# Side-chain changes in a minibinder against ribosomal protein bL21

The starting design is a helical minibinder of 74 residues that lays its first two helices across a largely β-stranded face of bL21, a protein of the bacterial large ribosomal subunit. Every structure and binding outcome here is computed rather than measured.

Target sequence: MSYAIIETGGKQYRVEVGRFYDVELLEAEPDSKLTIDKVLFANLDGDISIGQPIVDNASVEVTVLRHLKAKKVIVYKMRPKKKTRRKNGHRQPLSRIMVEAINLSGKAA

Starting binder: MSEEEEQFRQWLEWAPLIAEDIAKLSDPKERWAKFKKAAKVLYRAARRQGFSTKLAKRIVKEFKKKFYESLESQ

Predicted structure:
């Protein structure tokens, strides 16, 4: 089993090859390929690499599938006093990425 | 829920999974070495992320708890 913990957009994600994830918006266009270098931990078929805090020889290759907005989130701040409910809908911009590969440097033979 | 609380919950979800995988390593010396290194890295990364000392220690505590639980269940 192979996975990595990556960091992008100030958030961390546990990713596996062949799955898609919604992450903080990336500036790349849809169908672009990117390499994410901020890897905190990686497990490649039981070969575990641990960063300090970044694994220097690891990367995750992704394809940006599309950009989207997160589900609308109604932000209430303390509800103290009045009934004037005003909905402030905020939708975080996200990028859906497909995880294509998790690499350690020095190609495995 | 605040962004910090959301991120803290995410760390509490995935950090123990790393502990599980380390516990599955067959070589006891490698297993122990990686466990110690991972605990240190988790703490440092959590502090760099902005978690308080208390929260960073909590993350490491849950990681260690899961590691020993996983060893026991083998």
């Amino acid at each position: 089993m192979s996975y990595a913990i990556i960091e992008t957009g100030g958030k961390q994600y546990r990713v596996e090859v062949g799955r898609f994830y919604d992450v903080e918006l990336l500036e790349a266009e849809p169908d672009s390929k990117l390499t994410i270098d901020k890897v905190l931990f990686a497990n490649l078929d039981g070969d575990i690499s641990i960063g300090q805090p970044i694994v220097d020889n690891a990367s995750v290759e992704v394809t940006v599938l599309r950009h989207l907005k997160a589900k609308k989130v109604i932000v209430y701040k303390m509800r103290p006093k009045k009934k004037t409910r005003r909905k402030n809908g905020h939708r975080q911009p996200l990028s859906r990425i497909m995880v294509e590969a998790i690499n350690l440097s020095g190609k495995a033979a | 829920m605040s962004e910090e609380e959301e991120q803290f919950r995410q760390w509490l979800e995935w950090a123990p999974l790393i502990a599980e995988d380390i516990a599955k390593l067959s070589d006891p010396k490698e297993r122990w070495a990686k466990f110690k290194k991972a605990a240190k890295v988790l703490y440092r990364a959590a502090r760099r992320q902005g978690f308080s000392t208390k929260l960073a220690k909590r993350i490491v505590k849950e990681f260690k708890k899961k590691f020993y639980e996983s060893l026991e269940s083998q």

On helix 1, the binder's Trp11 hydrogen-bonds to target Gln12, its Trp14 and Ile18 lean on target Phe41, and its Asp21 hydrogen-bonds to target Tyr3 and Asn43. On helix 2, the binder's Lys34, Lys37, Ala38 and Val41 surround target Ile50, while its Gln49 also reaches target Gln12. All changes below are in the binder.

## 1. Ala38→Gly + Gln49→His

Benchmarked against the starting design, this candidate ranks higher for predicted binding and becomes the running best. His49 keeps the glutamine's hydrogen bond to target Gln12 and adds contact with target Lys11. Gly38 only grazes target Phe41 and Ile50, where alanine rested on Ile50, and binder Trp11 loses its hydrogen bond. The added ring or the removed methyl group could account for the gain.

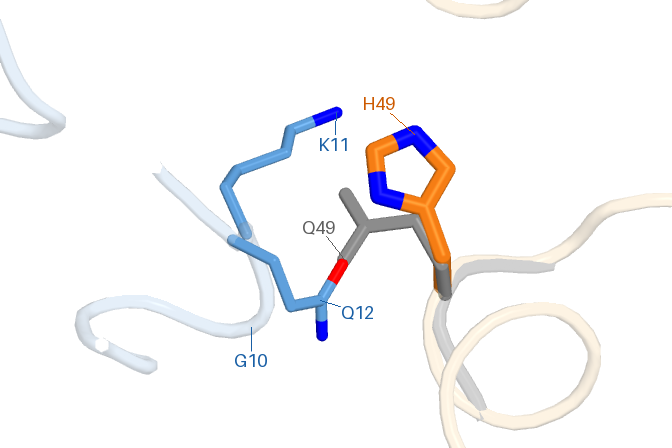
Gln49→His near target Gly10, Lys11 and Gln12, with the old binder laid onto the new pose, the old side chain gray, the new one orange and target residues blue. Only one of the repeated predictions is pictured each time, with dashes for its possible hydrogen bonds; some don't hold up in repeat predictions, and the text doesn't count them.

## 2. Ile22→Gln + Gly38→Glu

If these changes were made, predicted binding would be severely compromised. The candidate has no reliable placement, so its contacts are unknown. Binder Ile22 previously met target Ile48, and Gly38 lay beside target Phe41 and Ile50. Polar groups, particularly a carboxylate, are plausibly costly to bury in such nonpolar surroundings.

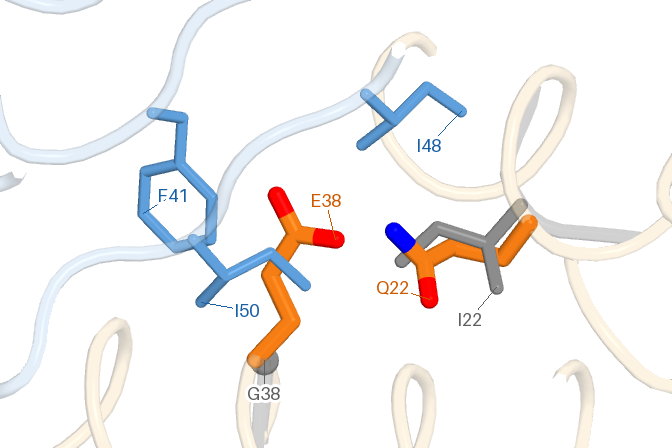
Gly38→Glu and Ile22→Gln laid onto the earlier pose, beside target Phe41, Ile48 and Ile50.

## 3. Gln7→Lys + Arg48→Ser

Together these changes greatly weaken predicted binding. Neither glutamine nor lysine at binder position 7 holds a steady contact here. Binder Arg48, however, formed a salt bridge with target Glu7, whereas the short, neutral serine only brushes that region. Losing the charge pair is the likelier cause, despite new backbone hydrogen bonds involving binder His49.

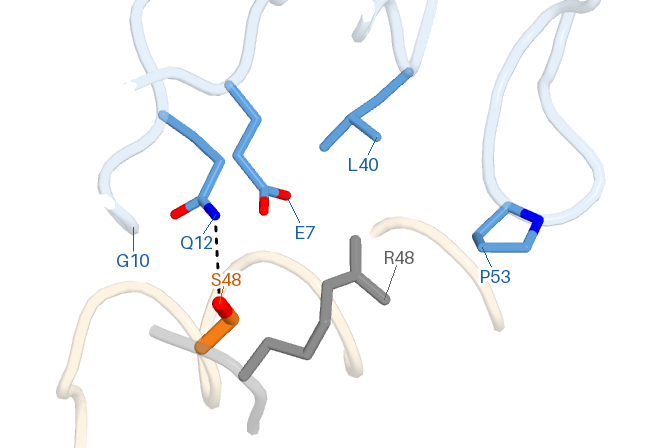
Arg48→Ser near target Glu7, Gly10 and Gln12.

## 4. Leu25→Ser + Lys34→Leu

According to the prediction, this candidate binds worse than the running best. In the binder's loop, Ser25 gives up leucine's contact with target Ile48. Leu34 touches target Ile48 and Ile50 but cannot make lysine's hydrogen bond to the Ile48 backbone. The new nonpolar contact apparently does not repay these losses.

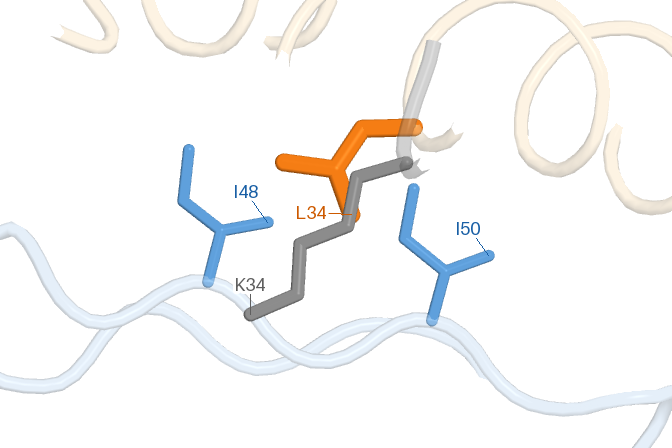
Lys34→Leu beside target Ile48 and Ile50.

## 5. Ile18→Val + Lys37→Val

Against the running best, this candidate ranks lower for predicted binding. Binder Val18, one carbon smaller than isoleucine, retains target Tyr3 and Phe41 but no longer reaches Ile5. Val37 meets target Ile50 and Gln52, as lysine did. Both side chains shrink, so looser packing is a reasonable inference.

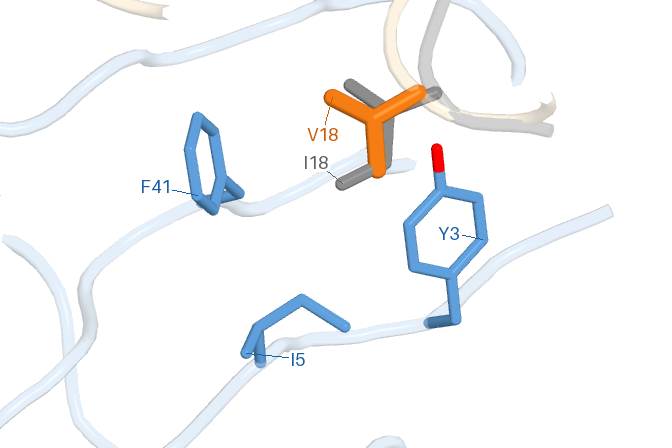
Ile18→Val among target Tyr3, Ile5 and Phe41.

## 6. Ile22→Leu + Gly38→Val

With these changes, predicted binding would probably suffer badly. No dependable pose emerges, although both replacements are nonpolar, like target Ile48 beside position 22 and target Phe41 and Ile50 beside position 38. Read alongside candidate 2, this suggests that position 38 lacks room, though both candidates also alter Ile22.

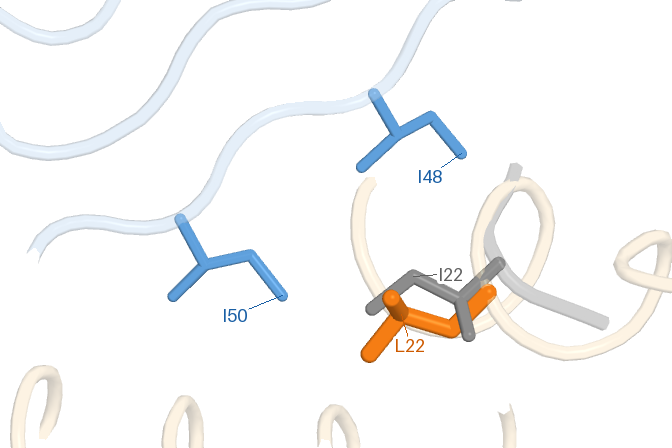
Ile22→Leu near target Ile48 and Ile50.

## 7. Val41→Phe + Leu55→Glu

This pair strengthens predicted binding, and both changes are carried forward. The binder's new Phe41 keeps valine's contacts with target Phe41 and Ile50 and extends to target Leu40. Position 55, on helix 3, has no lasting target contact before or after, so fuller coverage by the ring is the likelier explanation.

Helix 1 also rearranges its contacts. Binder Glu3 gains a salt bridge with target Lys11, Gln7 bonds to the target's Gln12 backbone, and Trp11 reaches target Ile5, while binder Ile18 and Ile22 lose some packing.

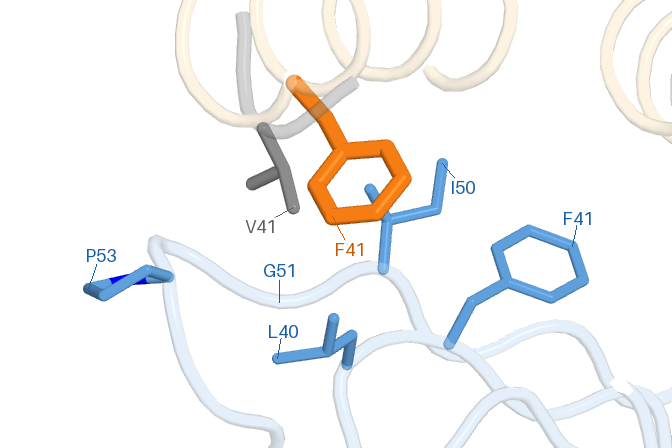
Val41→Phe against target Leu40, Phe41 and Ile50.

## 8. Ile18→Tyr + Phe41→Tyr

The prediction has this candidate binding far worse than the running best. Its position on the target is unresolved. Both original residues touched target Phe41, and the changes bring a bulky ring to position 18 and hydroxyl groups to both sites. Crowding or an unpartnered hydroxyl could be responsible.

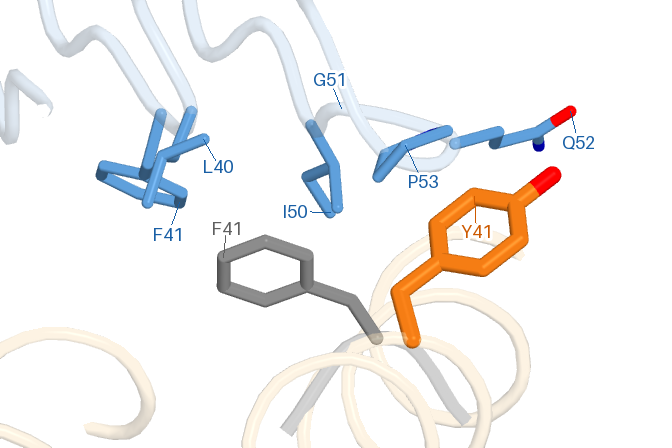
Binder Phe41→Tyr laid onto the earlier pose, near target Leu40, Phe41 and Ile50.

## 9. Asp21→Ile + Arg48→Asp

Compared with the running best, this candidate ranks far lower for predicted binding. It yields no trustworthy pose, but the chemistry suggests two penalties. Isoleucine cannot replace binder Asp21's hydrogen bonds to target Tyr3 and Asn43, and aspartate puts a negative charge where arginine paired with target Glu7.

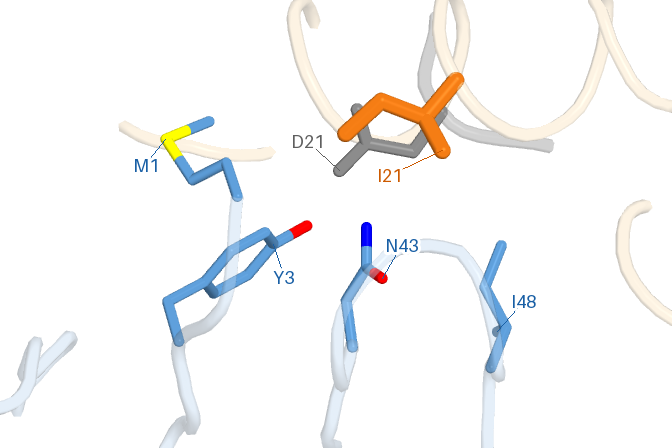
Asp21→Ile laid onto the earlier pose, near target Tyr3, Asn43 and Ile48.

## 10. Gln7→Arg + Ser26→Thr

Were these changes made, binding would be expected to fall sharply. Binder Arg7 still touches target Lys11 but loses glutamine's hydrogen bond to the target's Gln12 backbone, and binder Trp11 loses target Ile5 and Leu40. Loop position 26 makes no steady contact either way. A positive charge beside Lys11 may unsettle this end of helix 1.

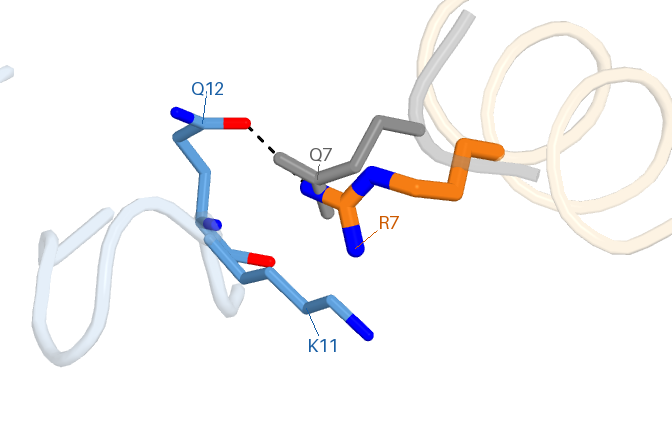
Gln7→Arg beside target Lys11 and Gln12.

## 11. Glu3→Val + Ile22→Val

These changes leave predicted binding about as it is, and neither is kept. Binder Val3 touches target Lys11 without the salt bridge, but also removes a negative charge close to target Glu24, so the effects may cancel. Position 22 is now marginal, with either residue just skimming target Ile48.

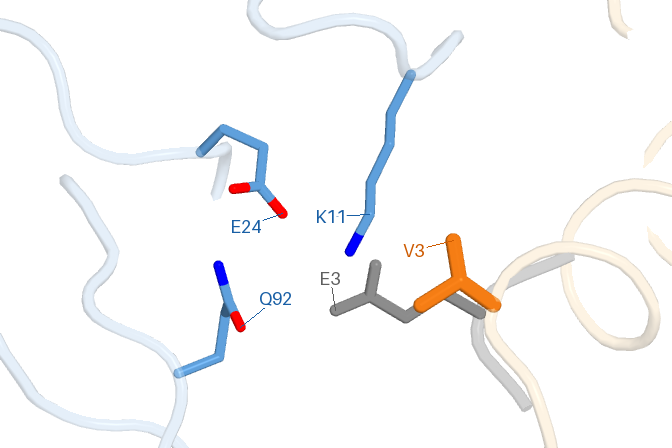
Glu3→Val near target Lys11, Glu24 and Gln92.

## 12. Met1→Ala + Lys37→Tyr

According to the prediction, this candidate binds much worse than the running best. Binder Tyr37 retains target Gln52 but loses Ile50, while Ala1 gives up only a faint contact with target Val75. The rigid ring may fit less well than lysine's flexible chain, though the contacts hardly explain so large a drop.

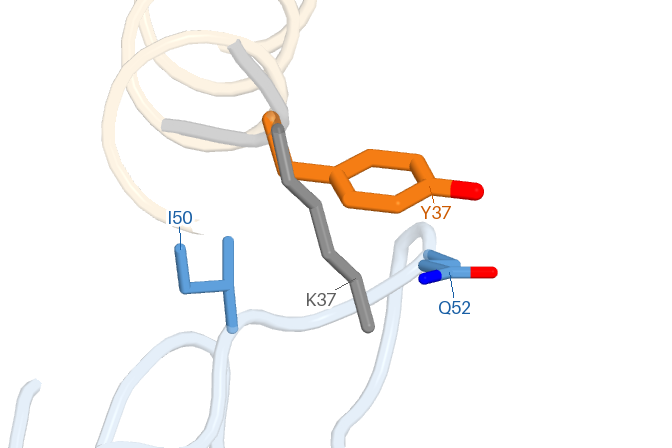
Lys37→Tyr near target Ile50 and Gln52.

## 13. Lys34→Arg + Phe41→Trp

Benchmarked against the running best, this candidate ranks much lower for predicted binding. It cannot be placed with confidence. Tryptophan may overfill the space that phenylalanine occupied against target Leu40, Phe41 and Ile50. Arginine keeps lysine's charge but may not reproduce its hydrogen bond to the target's Ile48 backbone.

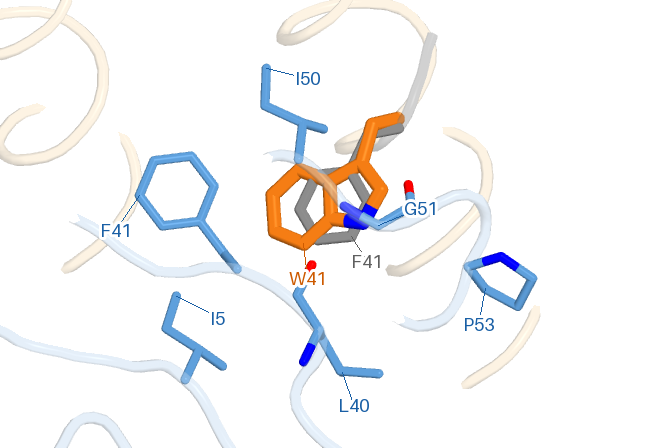
Binder Phe41→Trp near target Leu40, Phe41 and Ile50.

## 14. Trp14→Tyr + Arg48→Glu

If these changes were made, predicted binding would be heavily compromised. The modelled pose is again uncertain. Binder Trp14 spanned target Ile5, Gln12, Tyr13 and Arg14, which a smaller ring may cover poorly, and glutamate could repel target Glu7. Every replacement of binder Arg48 accompanies a large loss, though always alongside another change.

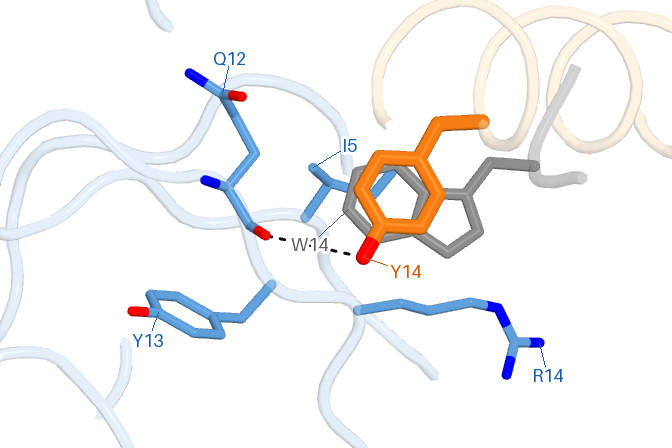
Trp14→Tyr against target Ile5, Gln12, Tyr13 and Arg14.

## 15. Glu3→Tyr + Ile18→Val

This combination markedly weakens predicted binding. There is no credible pose to inspect. Tyrosine forfeits the salt bridge to target Lys11, but so did valine in candidate 11 without an overall penalty. That points toward tyrosine's bulk, or toward Val18 offering less surface to target Phe41.

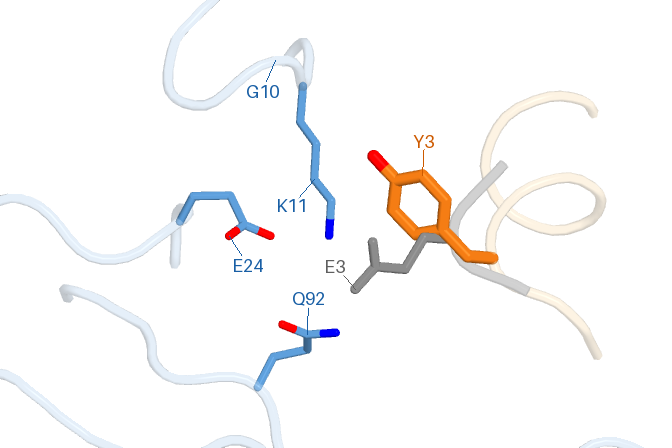
Glu3→Tyr laid onto the earlier pose, near target Lys11, Glu24 and Gln92.

## 16. Leu17→Ile + Lys37→Leu

The prediction has this candidate binding better than the running best, and both changes are kept. Binder Ile17 sits against target Tyr3 and Arg14, which leucine scarcely reached. Leu37 preserves lysine's contacts with target Ile50 and Gln52 without the charge. It may offer more reach than valine and less bulk than tyrosine, although either change could supply the gain.

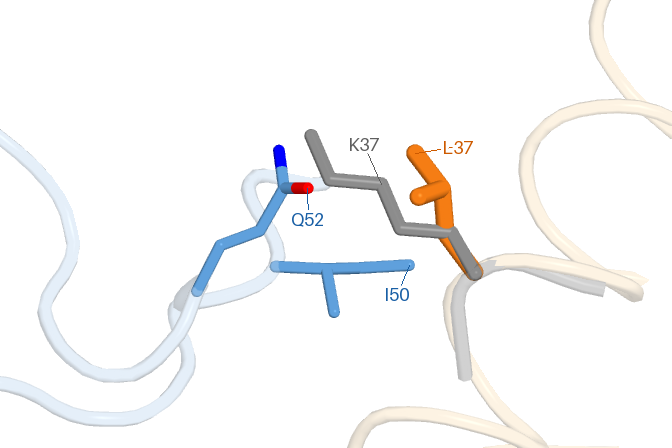
Lys37→Leu beside target Ile50 and Gln52.

## The resulting design and what the target favors

The best design overall is candidate 16, carrying Leu17→Ile + Lys37→Leu + Ala38→Gly + Val41→Phe + Gln49→His + Leu55→Glu. Its interface is confidently modelled, and it ranks far above the start for predicted binding.

Final binder: MSEEEEQFRQWLEWAPIIAEDIAKLSDPKERWAKFKLGAKFLYRAARRHGFSTKEAKRIVKEFKKKFYESLESQ

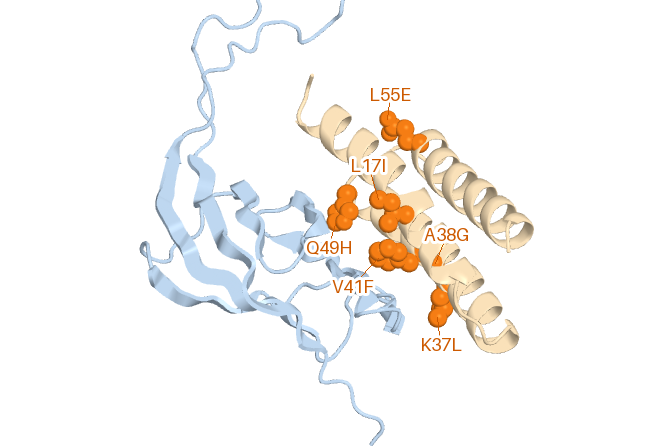
The final complex, with the target pale blue, the binder pale orange and side chains that differ from the start as orange spheres.

Because the changes come in pairs, individual preferences remain inferences. The predictions favor closely fitted nonpolar cover for target Leu40, Phe41, Ile48 and Ile50, supplied by binder Ile18, Leu25, Leu37 and Phe41, with glycine at 38. Along the neighboring strands, they favor the broad rings of binder Trp11 and Trp14 over target Ile5 and Gln12, and Ile17 against target Tyr3 and Arg14.

Around this core, they favor hydrogen-bonding side chains: binder Asp21 for target Tyr3 and Asn43, Lys34 for the target's Ile48 backbone, Gln7 for its Gln12 backbone, and His49 for its Glu7 and Gln12. Binder Arg48 also appears worth keeping, although its salt bridge is not among the final design's contacts.

The predictions argue against larger residues at binder position 38, tyrosine or tryptophan at 41, tyrosine at 37, a smaller or much bulkier residue at 18, positive charge at 7 and negative charge at 48.